# A nanobody against GDP-mannose pyrophosphatase

The target is GDP-mannose pyrophosphatase from Gemmatimonadota, possibly just one domain of it.

Target sequence: MIRHSGAAAVLPVLSGEDSPDPQILLVHQYRYATGGYIYEVPAGRPDSPGEDWEVCARRELEEETGLRAGRLRYLTAIYTTPGFTDERIHLFLATDLTPGATSRDTDEFMELEPMPISRALAMIRDGEISDAKTICTLLYVAVFVFGR

Starting nanobody, numbered sequentially along the chain: EVQLQASGGGFVQPGGSLRLSCAASGYTSSRFAIGWFRQAPGKEREFVSAISLRSDSDTYYADSVKGRFTISRDNSKNTVYLQMNSLRAEDTATYYCAPALLGLSGEFIPLENYWGQGTQVTVSS

The two are predicted to dock like this:
């Protein structure tokens, strides 16, 4: 078993919660392991041992997207590959977004991709979204938060 | 935290001009554009114009305003301007500015929860 410190992942919601088709935000990011660009929720590992998962989630969201969450809701945690590693990913929903003070402004290997939730779900169905934490977060939120 | 304040609206005759200002207090990431949107009574909010905060300062316009409106920015004042010329009655609306992102279909998606008060533009004879 490979030991892993874990990660936080955050689905940012750009529109109000009462929208019939809420706008969400994914990053479109190059990953060497896949040989190309994939769609992901913002995510990252703690900066130091013992960093709180909410603090990690807020920091990674701001660093990758330039957004601060007015409200951050814990959803669940998932194991990635428990037969191989003990890595867990803690899933969050971020709403009431505002521009933050910090950002990675010139990362040519990552772009921000806003889209309605209905589009993201179709992309899962059609195989255009293949990242596990992203699929889990999108489906969890669609079913249990948006009631779809 | 960035806050955006729209101002410069007023009453104007058809064919007239106004300049709207969108002032920001604080830092706005270059990943965003600053977009102008407008909403007339009983209608949905619609896109008007946007300017990228990247170094290229690319500009974007709705078809209905192209050639009449010009968006620009002054980084020294952290302000975005919308120069509106050849105004028409159908331009009457409350105008809002917001940080926005360019979507997959070419549309601008604003950060809706942080609209300012907006500024009223009324074009009437």
């Amino acid at each position: 078993m490979i030991r892993h410190s874990g990660a936080a992942a955050v689905l940012p919601v750009l529109s109000g919660e009462d929208s019939p088709d809420p706008q969400i935000l994914l990053v479109h990011q190059y990953r060497y392991a896949t040989g190309g660009y994939i769609y992901e929720v913002p995510a990252g590992r703690p900066d130091s041992p013992g960093e709180d998962w909410e603090v990690c989630a807020r920091r990674e969201l701001e660093e990758e997207t330039g957004l601060r969450a007015g409200r951050l809701r814990y959803l669940t945690a998932i194991y990635t590959t428990p037969g191989f590693t003990d890595e867990r990913i803690h899933l969050f929903l971020a709403t009431d977004l505002t521009p933050g003070a910090t950002s990675r402004d010139t990362d040519e290997f990552m772009e921000l991709e806003p889209m309605p939730i209905s589009r993201a779900l179709a992309m899962i169905r059609d195989g255009e979204i293949s990242d596990a934490k992203t699929i889990c977060t999108l489906l969890y939120v669609a079913v249990f938060v948006f009631g779809r | 935290e960035v806050q955006l304040q729209a101002s410069g609206g007023g009453f104007v005759q058809p064919g007239g001009s106004l300049r709207l200002s969108c002032a920001a207090s604080g830092y706005t990431s270059s990943r965003f554009a600053i977009g102008w949107f407008r909403q007339a009574p009983g209608k949905e909010r619609e896109f008007v114009s946007a300017i990228s905060l990247r170094s290229d300062s690319d500009t974007y316009y709705a078809d209905s305003v192209k050639g009449r409106f010009t968006i620009s920015r002054d980084n020294s004042k952290n302000t975005v301007y919308l120069q509106m010329n050849s105004l028409r009655a159908e331009d009457t609306a409350t105008y809002y500015c917001a940080p926005a992102l360019l979507g997959l279909s070419g549309e601008f998606i604003p950060l809706e929860n942080y609209w300012g008060q907006g500024t009223q533009v009324t074009v009437s004879s």

All the structures and binding effects here are predictions, not measurements, and they may be mistaken.

## CDR3 and its neighbours

We begin with three swaps in the binder: S30G, L102F and Y114R. Ser30, in CDR1, only grazes the target's Asp105. In CDR3, Leu102 brushes the target's Leu112 and Pro114, while Tyr114 rests against its Thr98.

Binding-wise, this design is predicted to be impaired. Neither Gly30 nor Arg114 holds a steady contact, and Phe102 stays as peripheral as the leucine was. Losing the ring against Thr98 may be the cost, but we can't separate the three swaps.

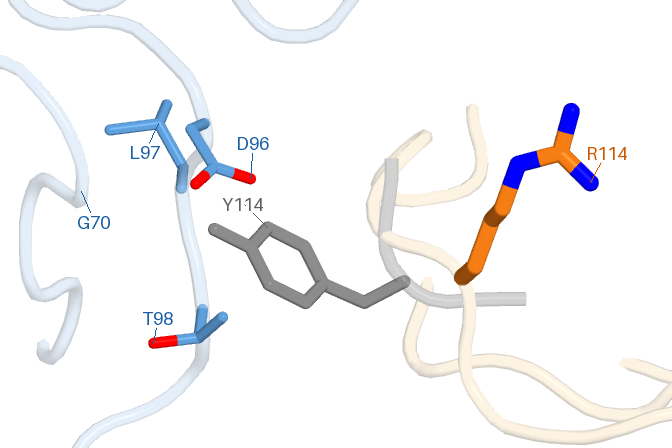
Y114R near the target's Asp96, Leu97 and Thr98, with the old side chain in gray, the new one in orange and the target's residues in blue. The close-ups each come from a single predicted structure, whose polar contacts are dashed; only those that persist from model to model count as bonds in the text.

The starting nanobody remains the current lead, so let's try N113S on it. Asn113, in CDR3, lies against the target's Asp96 and hydrogen-bonds to it.

Here's my read on the prediction: probably no real difference. Ser113 bonds to the backbone of the target's Leu97 instead. One hydrogen bond seems to stand in for another, and we keep the asparagine.

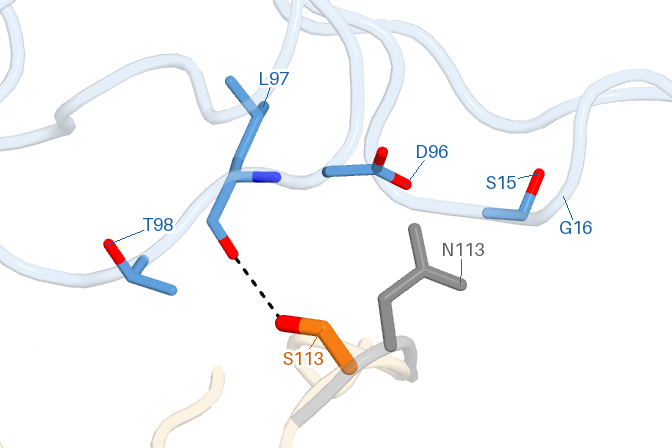
N113S beside the target's Asp96, Leu97 and Thr98.

Now take L53G with I109V. The binder's Leu53, in CDR2, has no steady partner, and its Ile109, in CDR3, sits against the target's Gln23 and Pro114.

This pair is predicted to favor binding. Gly53 still has no partner, but Val109 keeps both contacts and adds the target's Leu14. The binder's Glu112 gains a backbone-to-backbone hydrogen bond with Leu14, and its Phe32 reaches the target's Pro99, although its Arg54 loses a salt bridge to the target's Glu111. Smaller side chains may let the loops settle closer. Neither swap can claim the credit alone, and both go into the current lead.

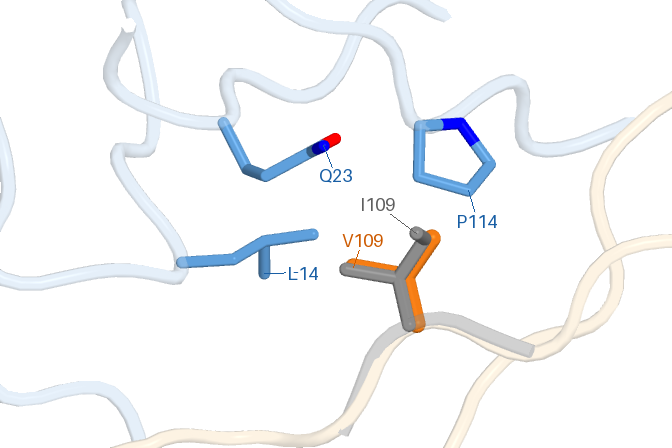
I109V among the target's Leu14, Gln23 and Pro114.

## The hydrophobic face around the target's Leu67

The next design combines S29T, L101P and L111I. In CDR1, Ser29 just brushes the target's Ser103. In CDR3, Leu101 lies on the target's Leu25 and Leu112, and Leu111 covers its Leu67, Thr98 and Pro99.

The predicted binding call is much weaker than the current lead. No reliable pose emerges, so we have no new contacts to read. Proline restricts the backbone and has less reach than leucine, which could disrupt CDR3, but the other swaps remain suspects.

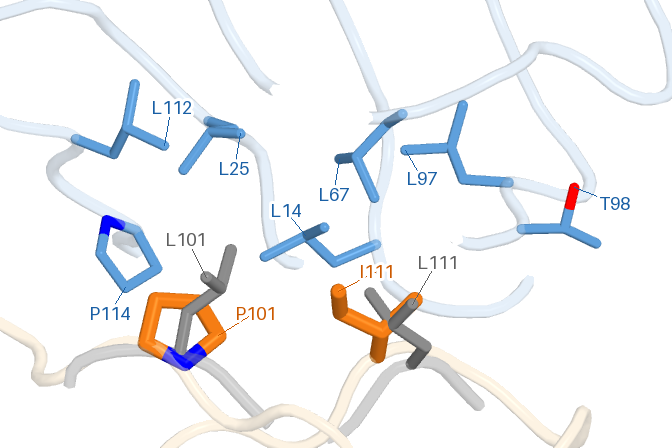
L111I and L101P with the target's Leu14, Leu25, Leu67 and Leu112.

What about S29N, L111Y and Y114F? The binder's Ser29 and Leu111 start as before, and its Tyr114 now rests on the target's Thr98 and Pro99.

In binding terms, the model has this design badly impaired. Yet Asn29 bonds to the backbone of the target's Gly66, Tyr111 contacts its Leu14, Leu67 and Pro99, and Phe114 keeps the tyrosine's partners. Elsewhere, the binder's Arg31 loses a bond to the target's Met110 backbone and sits near the like-charged Arg104. The backbone bond to the target's Leu14 also goes. I suspect the larger residues at 29 and 111 push their neighbours out of place.

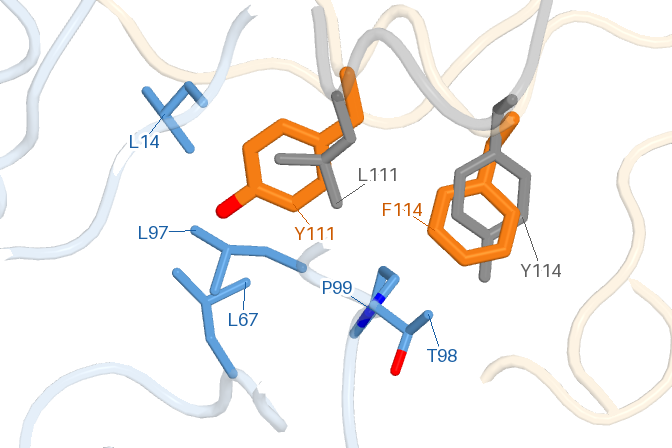
L111Y and Y114F beside the target's Leu14, Leu67, Thr98 and Pro99.

Staying in CDR3, we pair L104V with L111I. Leu104 leans on the target's Glu113, and Leu111 on its Leu67, Thr98 and Pro99.

My read is a probable loss in predicted affinity. Val104 keeps Glu113 and adds the target's Met115, while Ile111 trades Thr98 for the target's Leu97. Those contacts don't explain the drop. Both new side chains branch close to the backbone, which might suit this loop poorly.

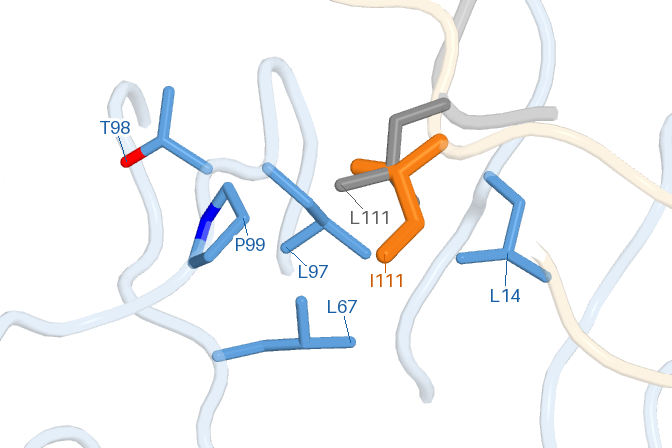
L111I against the target's Leu67, Leu97 and Pro99.

Now we change all three CDRs, with F32S, R54K and G103D. Phe32 spans the target's Gly66, Leu67 and Pro99. Arg54 has no steady contact, and Gly103 barely reaches the target's Pro114.

Together, these swaps strongly disfavor binding in the model. Ser32 only grazes the target's Pro99, and the binder's Leu111 loses Leu67 too. Lys54 finds no partner, and Asp103 puts a charge against the target's nonpolar Pro114. Uncovering the hydrophobic patch is a plausible cause, though the aspartate may contribute.

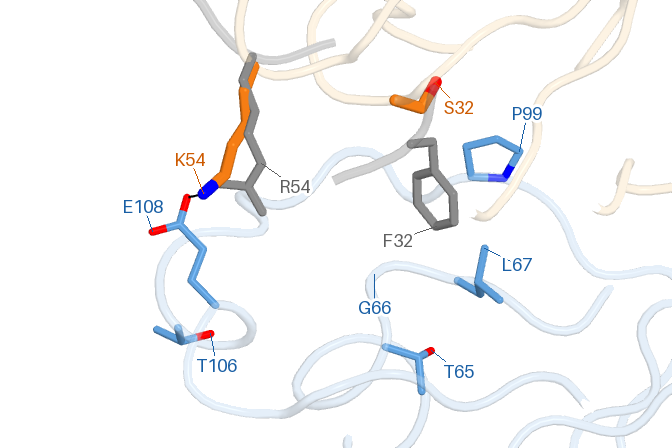
F32S and R54K, shown with target residues including Gly66, Leu67 and Pro99.

Next come P99A, G103K and Y114D, all in CDR3. The binder's Pro99 meets the target's own Pro99, Gly103 skims the target's Pro114, and Tyr114 lies on its Thr98 and Pro99.

The computed call is severely weakened relative to the current lead, with no dependable pose. We have removed two rings that meet the same target proline and added two charges. Any of that might do the damage.

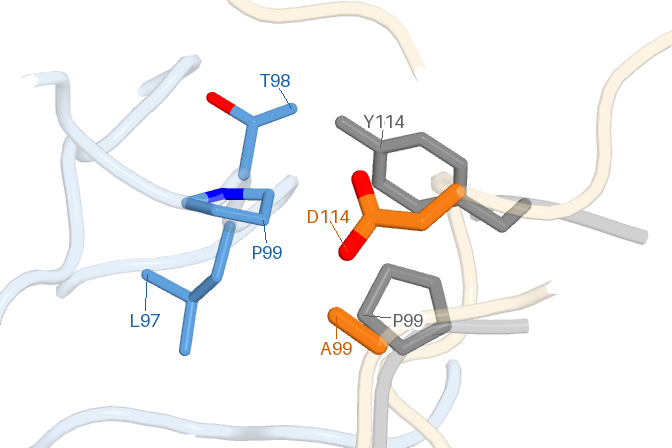
Y114D and P99A near the target's Leu97, Thr98 and Pro99.

Here is a single swap, F32L. Remember that this CDR1 phenylalanine covers the target's Gly66, Leu67 and Pro99.

For binding, the variant is predicted to be impaired. Leu32 holds Leu67 and Pro99 but lets go of Gly66, and the return of the binder's Arg54 salt bridge doesn't make up for it. Taking this with the serine design, I infer that the spot needs a broad, flat ring, and that being hydrophobic isn't enough.

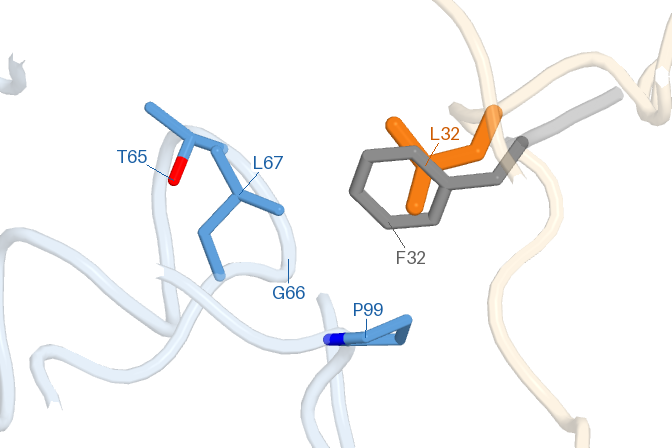
F32L beside the target's Gly66, Leu67 and Pro99.

Now L101F, also alone. In CDR3, Leu101 sits on the target's Leu25 and Leu112.

I read this one as a likely gain in predicted affinity. Phe101 keeps both partners and extends to the target's Leu14, Leu67 and Pro114. The ring apparently fills a hydrophobic surface that leucine only partly covered. The binder adjusts around it: Val2 forms a backbone bond with the target's Pro99, Arg31 shifts from the target's Met110 and Leu112 toward Glu64 and Thr65, and Leu111 gives up the target's Leu67. This becomes the current lead.

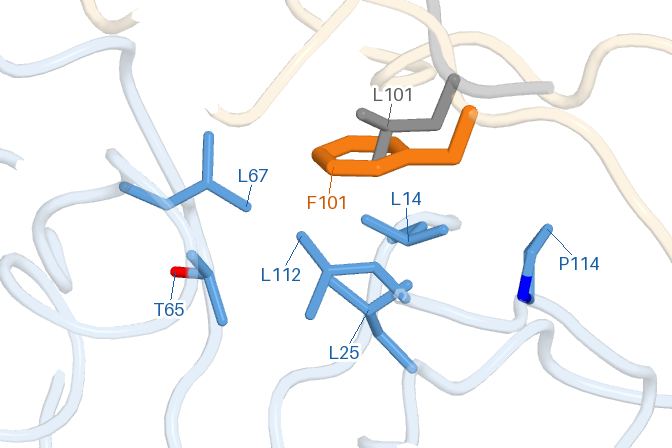
L101F among the target's Leu14, Leu25, Leu67, Leu112 and Pro114.

## The polar edges

We turn to S29L in CDR1. In the current lead, Ser29 nestles against the target's Gly66 and hydrogen-bonds to its Ser103.

This swap is predicted to disfavor binding heavily. Leu29 finds no steady contact, and the binder's Glu1 and Val2 lose their holds on the target's Thr98 and Pro99. Threonine and asparagine here also appeared in much poorer designs, albeit with other swaps. The position seems to need something as small as serine.

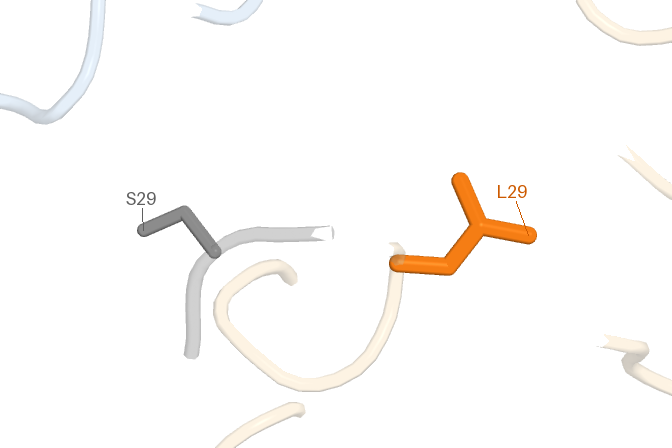
S29L with the old binder laid onto the new pose, where no target residue is close enough to be drawn.

Consider R54K, L104S and E112D together. In the current lead's model, Arg54 of CDR2 bonds to the target's Met110 backbone and forms a salt bridge with its Glu111. In CDR3, Leu104 leans on the target's Glu113, while Glu112 touches its Ser15 and shares a backbone bond with Leu14.

The predicted call is improved relative to the current lead. Lys54 merely brushes Met110, and Asp112 preserves the glutamate's contacts. Ser104 hydrogen-bonds to the target's Glu113 and Arg119. The binder's Ser29 also trades Ser103 for the target's Ala101 and a backbone bond with Gly100. A hydroxyl plausibly suits the charged neighbours of 104 better than leucine or valine, but no design isolates it. We carry all three swaps forward.

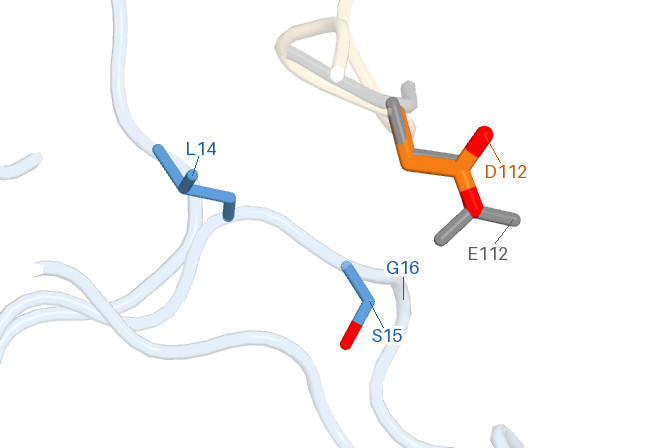
E112D beside the target's Leu14, Ser15 and Gly16.

Back in CDR1, we try S30E. The binder's Ser30 is now the residue bonding to the target's Ser103.

Binding-wise, the prediction is essentially unchanged. Glu30 only skims Ser103, so that hydrogen bond seems to matter little, perhaps because water can replace it. The current lead keeps its serine.

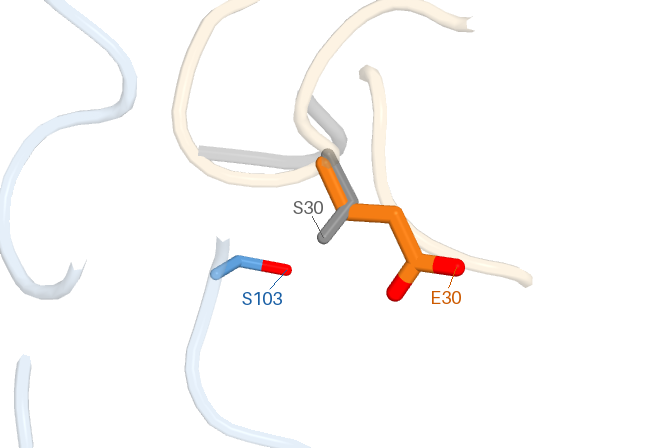
S30E next to the target's Ser103.

## The rings of CDR3

Take P99L on its own. The binder's Pro99 rests directly on the target's Pro99.

My read of the model is probably a large loss in affinity. Leu99 still touches the target's proline, but the binder's Val2 loses its backbone bond there and its contact with Gly100, and Glu1 leaves the target's Thr98. Proline may set the loop's shape and leave room for the binder's N-terminus. That would also fit the design containing alanine here.

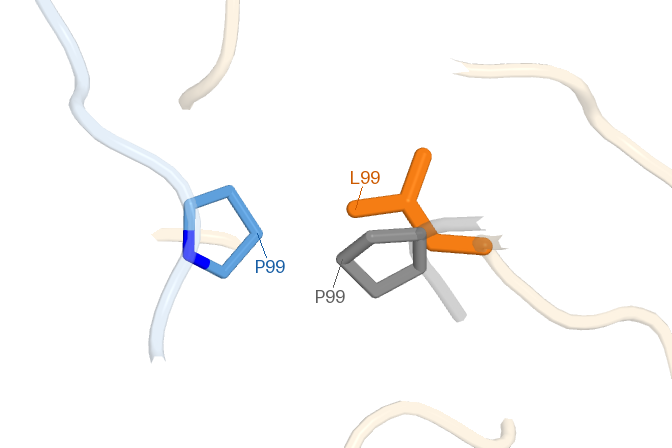
P99L against the target's Pro99.

Now F101Q with Y114W. The binder's Phe101 covers the target's Leu14, Leu25, Leu67, Leu112 and Pro114, and its Tyr114 rests on the target's Pro99.

The pair is predicted to work strongly against binding, and no trustworthy pose appears. A polar amide seems a poor match for the surface that favored phenylalanine over leucine, although the bulkier tryptophan may share the blame.

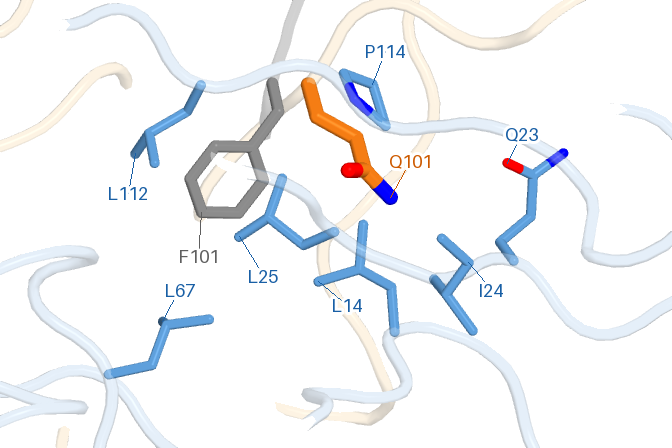
F101Q, with the variant laid onto the earlier design's pose, among the target's Leu14, Leu25, Leu67, Leu112 and Pro114.

## What the target asks of a binder

The best design overall carries L53G, R54K, L101F, L104S, I109V and E112D. It is predicted to bind far better than the starting nanobody, with a confidently modelled interface.

Its sequence is: EVQLQASGGGFVQPGGSLRLSCAASGYTSSRFAIGWFRQAPGKEREFVSAISGKSDSDTYYADSVKGRFTISRDNSKNTVYLQMNSLRAEDTATYYCAPAFLGSSGEFVPLDNYWGQGTQVTVSS

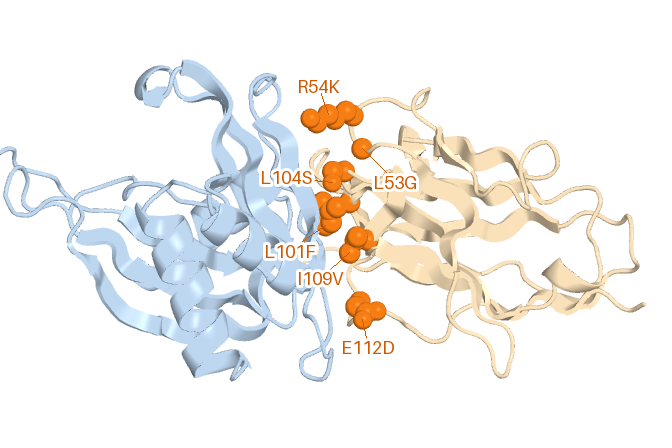
The whole final complex, with the target in pale blue, the binder in pale orange and the side chains that differ from the start as orange spheres.

The predictions favor aromatic cover for the target's hydrophobic face. That means phenylalanine at binder position 101, over the target's Leu14, Leu25, Leu67, Leu112 and Pro114, and another at 32, over its Gly66, Leu67 and Pro99. They also favor proline at 99 and a small serine at 29, whose replacement dislodges the binder's N-terminus in each single-swap model.

The evidence elsewhere in the binder comes mostly from combined swaps. It supports valine at 109, leucine at 111, tyrosine at 114 and a small hydrogen-bonding residue at 104, facing the target's Glu113 and Arg119. Either acidic residue at 112 keeps the backbone bond to the target's Leu14. Positions 30 and 113 tolerate the polar single swaps tried, and the salt bridge from 54 appears dispensable.

On these predictions, avoid shrinking the rings at 32 and 101, adding bulk at 29, replacing the proline at 99, or bringing polar and charged side chains onto the hydrophobic face.